# Case Study: An Antibody Fv Against a Bacterial DUF4258 Protein

The target is a DUF4258 domain-containing protein from Bacteria.

Target sequence (its residues are written without a prefix): MARYKFTEYFEKEVLRKRPYIKKEWCIRVLDNPLRSEPQEGNRYRFWGQIEELEGRILRVVTLEDKVTIHNAFPDRGFKP

Starting antibody Fv (H: heavy chain, L: light chain, each numbered sequentially along the chain): VH: QVQLQQPGTDLVKPGASVKLSCKASGYTFNNKNMHWVKQRPGQGLEWIGNIVHPGFPPNQNEKFKNKATLTVDKSSSTAYMHLSSLTSEDSAVYYCAIVYGYDEYWGQGTTLTVSS VL: DIVMTQSQKFMSTSVGDRVSVTCKASQNVGTDSAWYQQKPGQSPKALIYSASKRTSGVPDRFTGSGSGTDFTLTISDVQSEDLTEYFCEQNYNLTNTFGGGTKLEIK

Predicted complex (target, then binder):
């Protein structure tokens, strides 16, 4: 079965813009999301709380396979 | 720790339907990427498909599109596979499996016997 | 469909030997390949993911290699418990396909 992967955009742009984000946090969110839903472009978004970010909510976006991570950022507007 | 529980056996008659279950524990059942695999006696492994969240379309092996229907019940942390119009060719062990972190967890399998 | 072919159904080896199980994909699948071990009466156990990475608790004597269409599982210092069946798998895109299996037997 497929394991978690990261797009080139994630490696080159997301981590450059947000160097404090850890790949491990994205995997934790995907393994135990608070919420998940489809979004435009055959992508999926997942939310999880990150203790290392003072309990902030991280939004993680995957490709259609739900295992290839494309984007991640703190989401101040998240409501459960 | 992550565990997937399946009933050990099920006996059904030809032409009937059956609903096989896979109960998850040891993690929050919000990741709906549950896989199902068929293995006939003395045969190899056949991937049937995977089911995501109830609002997401499943991915399925074309061979099983008219045989198997994959669903999940979040409230009971249970995935289901419904098999219809059973024949002796459906007699097999059926596994559920997930990826969690970098590891892969499998149920012990349900042995389905389709017999008169 | 992507076909995964294990051309040898049976391979003979001895405890302490090095053996390689091969698998060929019908098209390029990059590194989206895995290897499974299955003992009689047990569920499959994932050994290798992403062509070459070991799952937790898998001994170092198991190594995966290859990319594209040709994949190899190598077992160094074969143990008696390794004399069982091995399946390759592709997980490229949205579908999964298993190879037909290779049984390792005592020589």
């Amino acid at each position: 079965m497929a394991r978690y992967k990261f797009t080139e955009y994630f490696e080159k742009e997301v981590l450059r813009k947000r160097p404090y984000i850890k790949k491990e946090w994205c995997i934790r969110v995907l393994d135990n999301p608070l919420r998940s839903e489809p979004q435009e472009g055959n992508r999926y978004r997942f939310w999880g709380q990150i203790e290392e970010l003072e309990g902030r909510i991280l939004r993680v976006v995957t490709l259609e396979d739900k295992v290839t991570i494309h984007n991640a950022f703190p989401d101040r507007g998240f409501k459960p | 720790q992550v565990q997937l529980q399946q009933p050990g056996t099920d006996l059904v008659k030809p032409g009937a339907s059956v609903k096989l279950s896979c109960k998850a524990s040891g993690y929050t059942f919000n990741n709906k990427n549950m896989h199902w695999v068929k293995q006939r006696p003395g045969q190899g492994l056949e991937w049937i498909g995977n089911i995501v969240h109830p609002g997401f379309p499943p991915n399925q092996n074309e061979k099983f599109k008219n045989k198997a229907t994959l669903t999940v019940d979040k409230s009971s942390s249970t995935a289901y596979m419904h098999l219809s119009s059973l024949t002796s060719e459906d007699s097999a062990v059926y596994y559920c499996a997930i990826v969690y972190g970098y590891d892969e967890y499998w149920g012990q399998g349900t042995t389905l016997t389709v017999s008169s | 469909d992507i076909v995964m072919t294990q051309s040898q159904k049976f391979m003979s080896t001895s405890v302490g030997d090095r053996v390689s199980v091969t698998c060929k994909a019908s098209q390029n699948v990059g590194t989206d390949s895995a290897w499974y071990q299955q003992k009689p009466g047990q569920s499959p156990k994932a050994l290798i993911y992403s062509a070459s990475k070991r799952t937790s608790g898998v001994p170092d004597r198991f190594t995966g290699s290859g990319s594209g269409t040709d994949f190899t599982l190598t077992i160094s210092d074969v143990q008696s418990e390794d004399l069982t069946e091995y399946f390759c798998e592709q997980n490229y895109n949205l579908t999964n396909t298993f190879g037909g299996g290779t049984k390792l037997e005592i020589k």

Every structure here, and every gain, loss or neutral result, is a computational estimate, not a measurement.

## CDR-H3 and CDR-H2 at the target surface

Step 1 makes two replacements at neighboring positions in CDR-H3, H:Y100R and H:G101I. The pair ranks far higher than the starting design and becomes the parent sequence. H:Tyr100 had packed against Asp31 and Asn32, with a hydrogen bond to Asn32; H:Arg100 instead makes a backbone hydrogen bond to Arg3. H:Gly101 had only a backbone hydrogen bond to Asp31, whereas H:Ile101 bonds through its backbone to Arg3 and packs on Ile27. A likely contribution is the greasy side chain that isoleucine offers Ile27 and glycine lacks. The two changes are not separated, so neither can be credited alone.

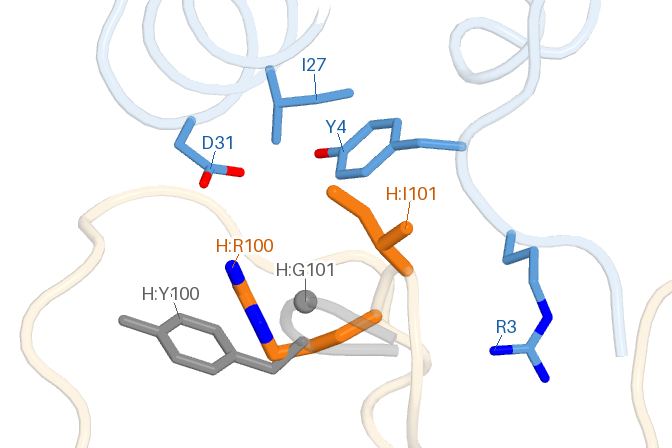
Close-up of H:Y100R and H:G101I near Arg3, Tyr4, Ile27 and Asp31, with the old side chains gray, the new ones orange and the target blue; the old binder is laid onto the new pose. Only one of the repeated predictions is pictured each time, with dashes for its possible hydrogen bonds; the description keeps to bonds found in a majority of the models.

Step 2 turns to CDR-H2 with H:V52N and H:P57T. The modelled interaction gets much weaker, and both replacements are dropped. H:Val52 packs on Lys66 and Val67; H:Asn52 gains a hydrogen bond to the backbone of Asp65 but no longer touches Val67. H:Pro57 makes a backbone hydrogen bond to Lys66, and H:Thr57 makes no steady contact. Nearby, H:Phe56 loses its packing on Ser36 and Glu37. The polar asparagine probably suits Val67 less well than valine does, though the pair leaves each share of the loss unknown.

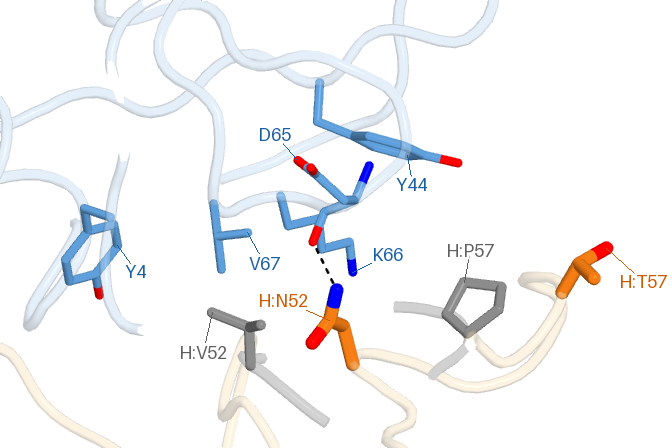
Close-up of H:V52N and H:P57T, with Tyr4, Tyr44, Asp65, Lys66 and Val67 of the target.

Step 3 pairs H:N59Y, in CDR-H2, with L:Y49W, a light-chain framework position. This version ranks far lower, so the parent sequence is kept. H:Asn59 hydrogen-bonds to Lys66 and to the backbone of Asp65 while packing on Asp65; H:Tyr59 keeps the Asp65 contacts but loses the bond to Lys66. L:Trp49 still packs on Arg3, as L:Tyr49 did. Losing a polar partner for Lys66 may be part of the cost, but the contacts do not fully account for so large a drop.

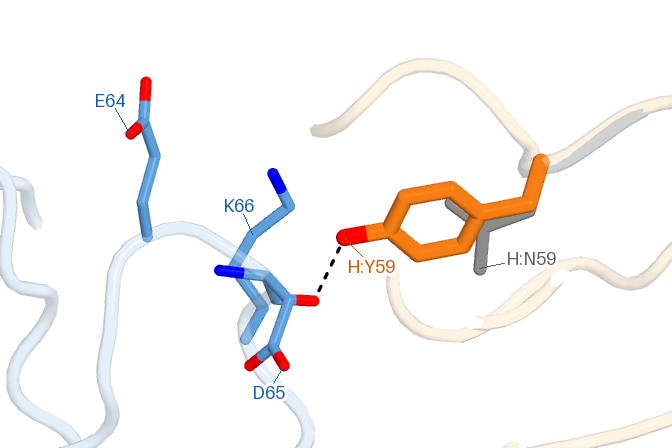
Close-up of H:N59Y beside Glu64, Asp65 and Lys66, with the old binder laid onto the new pose.

## CDR-L3 and the target's first residues

Step 4 combines H:I101L in CDR-H3 with L:N91M in CDR-L3. The result is roughly level with the parent sequence, which is retained. H:Ile101 contacts Arg3 through its backbone and packs on Ile27, while H:Leu101 packs on Tyr4 instead. L:Asn91 packs on Met1 and Ala2 and makes a backbone hydrogen bond to Lys5; L:Met91 keeps the packing without that bond. Leucine and methionine are both hydrophobic, which may be why contact with this surface largely survives.

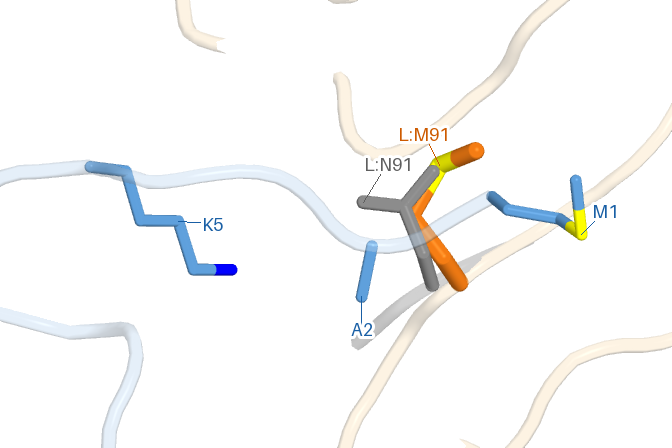
Close-up of L:N91M with Met1, Ala2 and Lys5.

Step 5 tries H:P57V in CDR-H2 together with L:N91L in CDR-L3. The modelled interface deteriorates sharply, and neither replacement is carried forward. In the parent, H:Pro57 holds Lys66 with a backbone hydrogen bond, and L:Asn91 sits on Met1 and Ala2 with its own backbone bond to Lys5. The variant's predicted placement is too uncertain for its new contacts to be read, so the cause stays open.

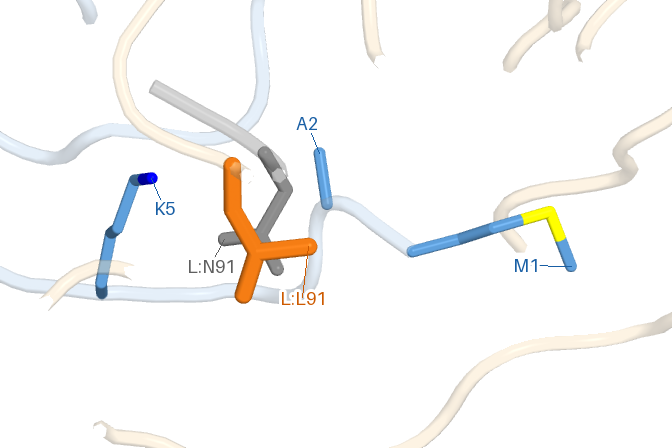
Close-up of L:N91L near Met1, Ala2 and Lys5, with the variant laid onto the earlier design's pose.

Step 6 replaces two light-chain residues, L:A34V in CDR-L1 and L:N96Q in CDR-L3. The modelled interaction gets stronger, and both changes enter the parent sequence. L:Ala34 lies at the fringe of Met1; L:Val34 makes similarly marginal contact with Met1 and Arg3. L:Asn96 hydrogen-bonds to the backbone of Ala2, and L:Gln96 keeps that bond while also packing on Met1 and Ala2. Glutamine's longer polar side chain plausibly allows both, but the pair was not split.

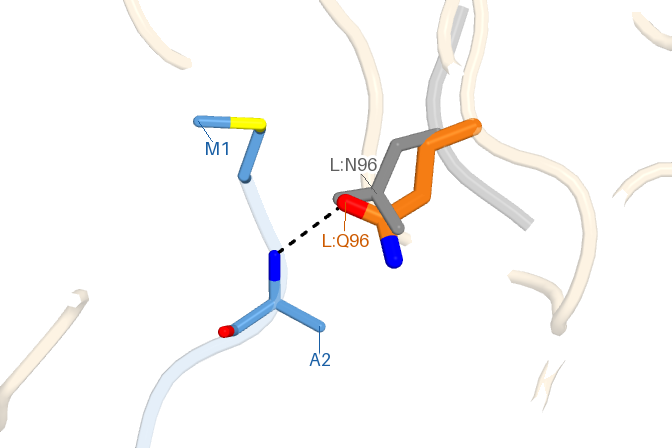
Close-up of L:N96Q with Met1 and Ala2.

Step 7 joins H:V99F in CDR-H3 with L:D32A in CDR-L1. This combination ranks far lower and is set aside. H:Val99 packs on Met1 and Arg3, while L:Asp32 forms a salt bridge with Lys5. Alanine has no charge to offer Lys5, a probable part of the loss. The model gives no dependable placement for the variant, so the effect of phenylalanine cannot be judged.

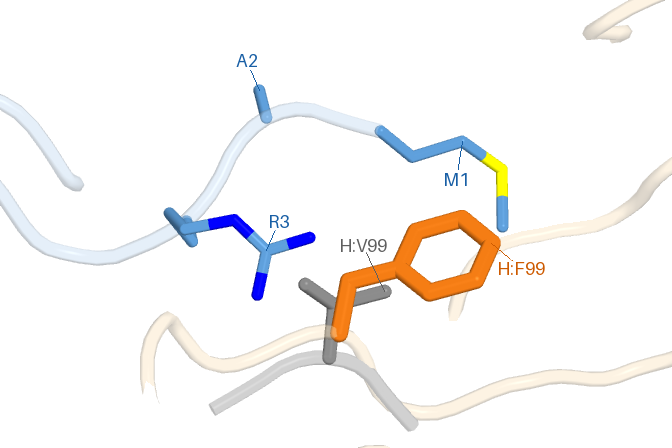
Close-up of H:V99F near Met1, Ala2 and Arg3, with the variant laid onto the earlier design's pose.

Step 8 combines H:R100Y in CDR-H3, restoring the starting residue there, with L:Q96P in CDR-L3. The modelled interface deteriorates markedly, leaving the parent unchanged. H:Arg100 now forms a salt bridge with Asp31 as well as its backbone bond to Arg3; H:Tyr100 keeps the latter and packs on Tyr4, but cannot replace the charge pairing. L:Pro96 packs on Met1, without glutamine's contacts to Ala2. H:Lys32 picks up a salt bridge with Asp31, evidently not enough to compensate. Losing charged and polar partners together fits the drop, though their shares are unknown.

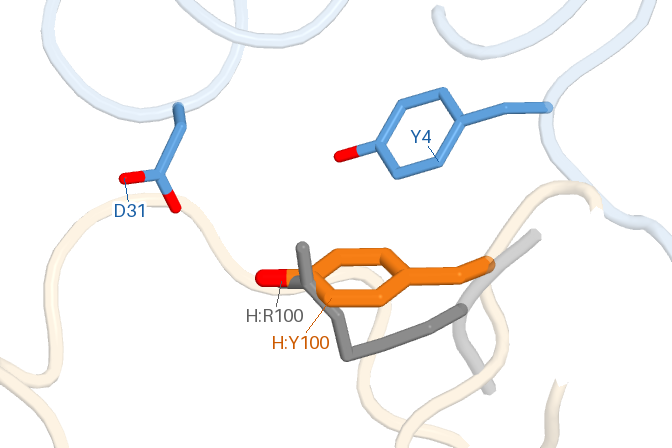
Close-up of H:R100Y with Tyr4 and Asp31.

## CDR-H1, CDR-H2 and the neighboring loops

Step 9 introduces H:F29K in CDR-H1 and H:F56Q in CDR-H2. The variant ranks lower than the parent sequence, which stands. H:Phe29 packs on Asp31, but H:Lys29 has no steady target contact despite its opposite charge. H:Phe56 covers Ser36, Glu37, Pro38, Tyr44, Phe46 and Lys66; H:Gln56 hydrogen-bonds to Ser36 and touches only Ser36, Tyr44 and Lys66. The smaller footprint, without an aromatic ring, is a reasonable partial explanation.

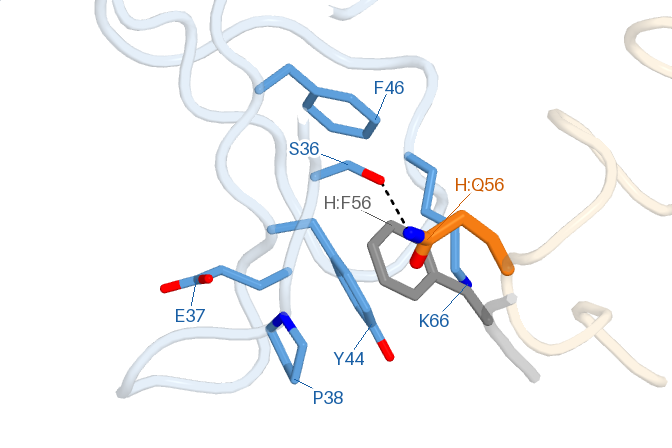
Close-up of H:F56Q with Ser36, Glu37, Pro38, Tyr44, Phe46 and Lys66.

Step 10 tests H:F29M in CDR-H1 alongside H:V99A in CDR-H3. There is no meaningful change in rank, and the parent is kept. H:Met29 loses phenylalanine's contact with Asp31, while H:Ala99 still packs on Arg3 but no longer on Met1. H:Arg100 gains a backbone-to-backbone hydrogen bond with Tyr4, which may offset some of the lost packing.

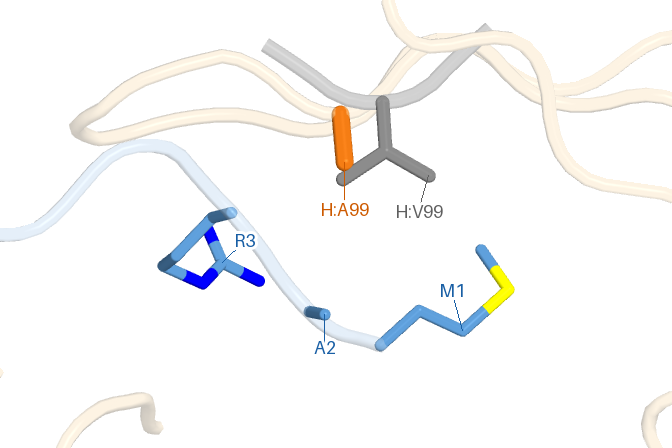
Close-up of H:V99A with Met1, Ala2 and Arg3.

Step 11 makes one replacement, H:H35F, at the end of CDR-H1. The modelled interaction gets weaker, and histidine stays. H:His35 packs on Met1 and Ala2 and hydrogen-bonds to the backbone of Ala2. H:Phe35 retains the packing, but its nonpolar side chain cannot make that bond, a likely reason for the decline. Contacts from H:Phe29 and H:Asn31 to Leu30 and Asp31 also disappear.

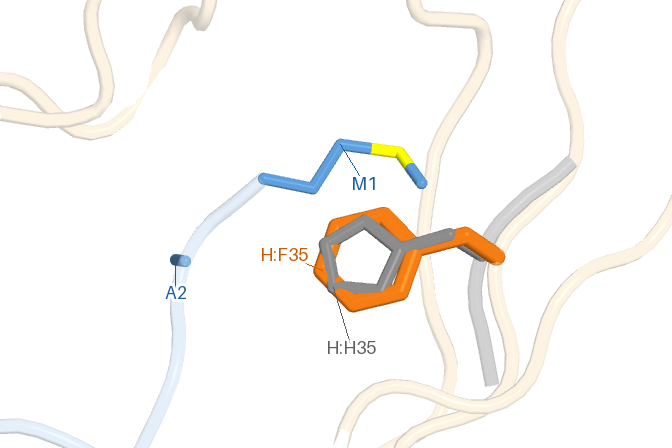
Close-up of H:H35F with Met1 and Ala2.

Step 12 pairs H:H53M in CDR-H2 with L:D32Y in CDR-L1. The variant falls far below the parent and is not adopted. H:His53 lies at the edge of Phe46, whereas H:Met53 packs on both Ser36 and Phe46. L:Asp32 has a salt bridge with Lys5; L:Tyr32 packs on the lysine but brings no negative charge. That missing charge is a plausible cost, with methionine's own effect unresolved.

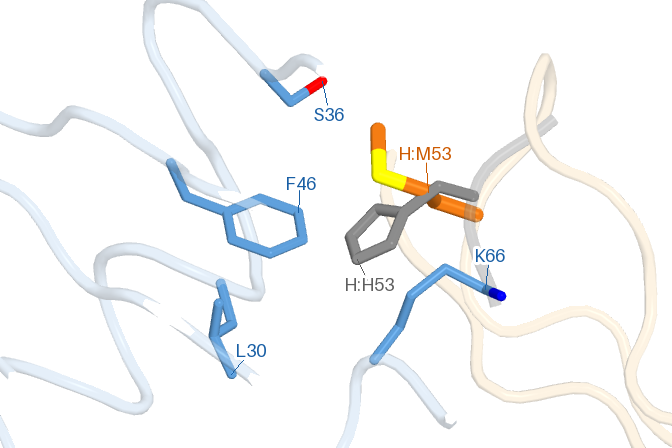
Close-up of H:H53M with Leu30, Ser36, Phe46 and Lys66.

Step 13 examines H:N31G, a single replacement in CDR-H1. It ranks lower, so asparagine is retained. H:Asn31 hydrogen-bonds to the backbone of Leu30, pairs backbone-to-backbone with Asp31 and packs on Asp31. H:Gly31 has no steady target contact. With no side chain, glycine cannot supply the bond to Leu30, which probably explains part of the loss.

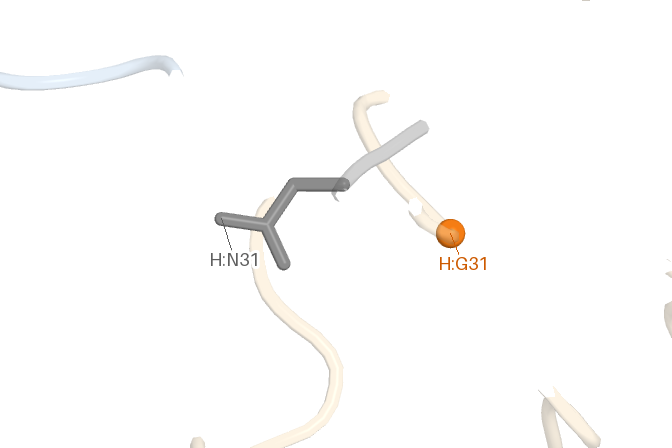
Close-up of H:N31G, with the old binder laid onto the new pose and no target residue near enough to be drawn.

## CDR-L3 and the edges of the heavy-chain surface

Step 14 returns to CDR-L3 with L:N91R alone. The modelled interaction becomes far weaker, and L:Asn91 remains. It now hydrogen-bonds to the backbone of Met1 and packs on Met1 and Ala2. No reliable placement emerges for L:Arg91, but a positive charge close to Arg3 and Lys5 may be unfavorable.

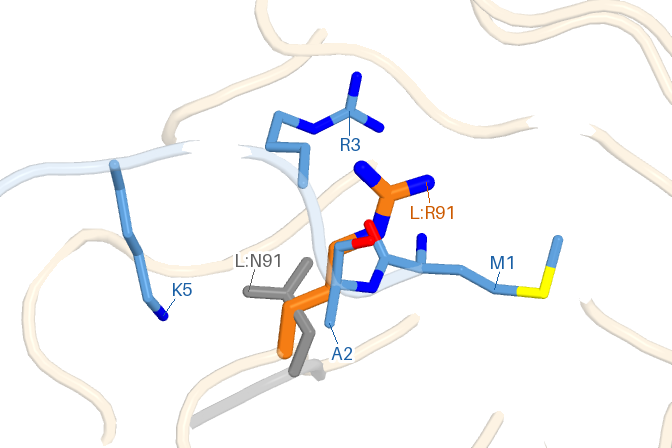
Close-up of L:N91R near Met1, Ala2, Arg3 and Lys5, with the variant laid onto the earlier design's pose.

Step 15 isolates the CDR-H2 position with H:P57F. The variant ranks lower, leaving proline in place. Both residues make the same backbone hydrogen bond to Lys66, so that contact does not explain the result. H:Phe29 and H:Asn31 do lose their contacts with Leu30 and Asp31, but why is unclear.

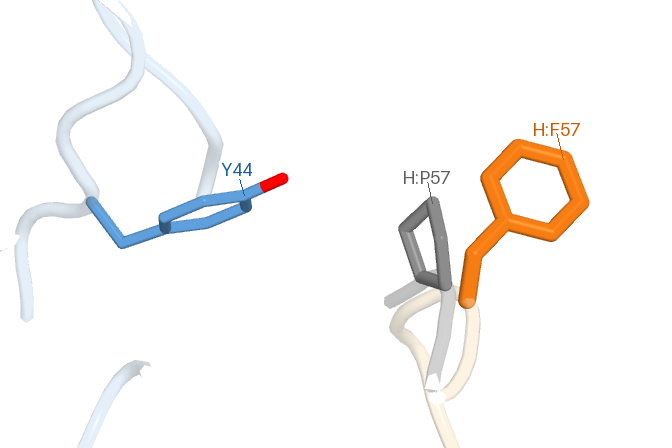
Close-up of H:P57F with Tyr44.

Step 16 combines H:P57I in CDR-H2 with L:N91L in CDR-L3. The modelled interface is much poorer, and the parent sequence is unchanged. H:Ile57 preserves the backbone bond to Lys66. L:Leu91 still packs on Met1 and Ala2 but cannot replace asparagine's side-chain hydrogen bond to the backbone of Met1. That loss may contribute, yet it seems small beside the size of the fall.

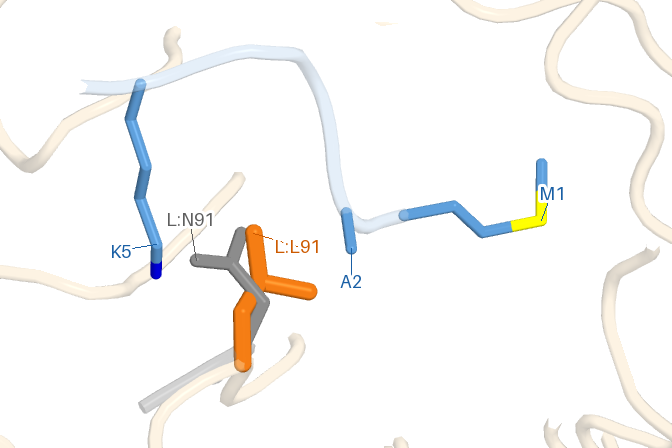
Close-up of L:N91L with Met1, Ala2 and Lys5.

Step 17 alters two CDR-H1 positions, H:F29G and H:N31I. The pair ranks lower and is discarded. Neither H:Gly29 nor H:Ile31 makes steady target contact, so the packing on Asp31 and the bonds to Leu30 and Asp31 vanish. H:Lys32 gains contacts with Asp31 without making up the difference. Isoleucine's nonpolar side chain cannot replace asparagine's hydrogen bond, a probable part of the cost.

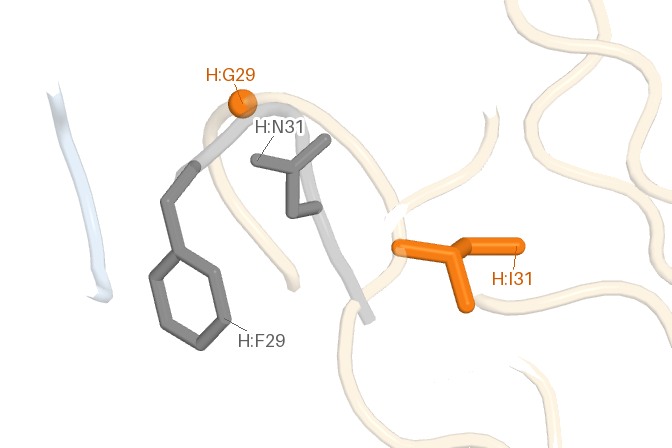
Close-up of H:F29G and H:N31I, with the old binder laid onto the new pose and no target residue near enough to be drawn.

Step 18 places an aromatic residue in CDR-L3 through L:N91Y alone. The modelled interaction gets stronger, and tyrosine joins the parent sequence. L:Asn91 reaches Met1 and Ala2; L:Tyr91 packs on Met1, Ala2, Arg3 and Lys5 and makes a backbone hydrogen bond to Lys5. It gives up the side-chain bond to the backbone of Met1. A large, uncharged aromatic ring plausibly suits this mix of hydrophobic and positively charged neighbors.

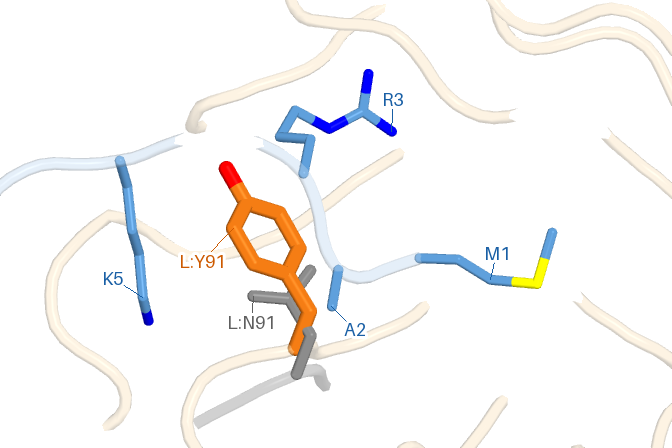
Close-up of L:N91Y with Met1, Ala2, Arg3 and Lys5.

## What this target wants from a binder

The best design overall is the one reached at step 18, carrying H:Y100R, H:G101I, L:A34V, L:N96Q and L:N91Y. It is predicted to rank far above the starting design.

Final sequence: VH: QVQLQQPGTDLVKPGASVKLSCKASGYTFNNKNMHWVKQRPGQGLEWIGNIVHPGFPPNQNEKFKNKATLTVDKSSSTAYMHLSSLTSEDSAVYYCAIVRIYDEYWGQGTTLTVSS VL: DIVMTQSQKFMSTSVGDRVSVTCKASQNVGTDSVWYQQKPGQSPKALIYSASKRTSGVPDRFTGSGSGTDFTLTISDVQSEDLTEYFCEQYYNLTQTFGGGTKLEIK

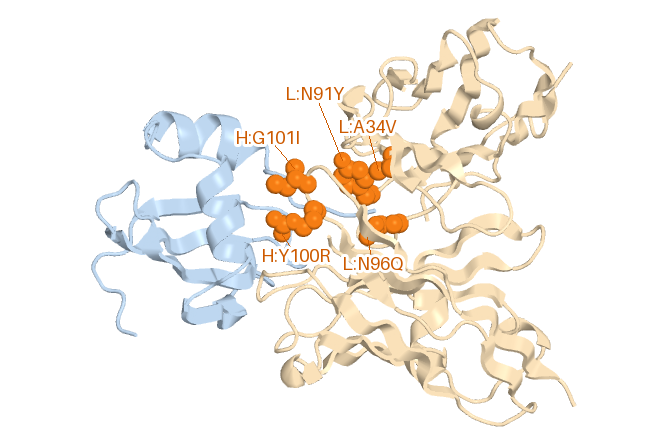
The whole final complex, with the target pale blue, the binder pale orange and the side chains that differ from the start shown as orange spheres.

The predictions favor a binder that encloses the target's first five residues. At L:91, the clearest single-replacement evidence supports a broad, uncharged aromatic residue and argues against arginine; leucine also fares badly, though only in pairs. At L:96, glutamine looks suitable for holding Ala2 while covering Met1. An acidic residue at L:32 appears valuable opposite Lys5, and histidine at H:35 combines packing with a hydrogen bond to Ala2.

Around Asp31, the computed results favor arginine at H:100 and a polar asparagine at H:31, beside a hydrophobic residue at H:101. Along CDR-H2, they lean toward valine at H:52, a broad aromatic at H:56, asparagine at H:59 and proline at H:57. Most of these preferences rest on paired replacements and remain tentative; the cases for H:31, H:35 and H:57 each include a single replacement. H:29 and H:99 seem more tolerant, since methionine and alanine there, tried together, cost little.

What to avoid, by these estimates, is removing the charge opposite Lys5 or Asp31, adding positive charge at L:91, or trading a hydrogen-bonding side chain for one that can only pack. A preserved contact is no guarantee either: H:57 can keep its bond to Lys66 while the predicted interface still declines.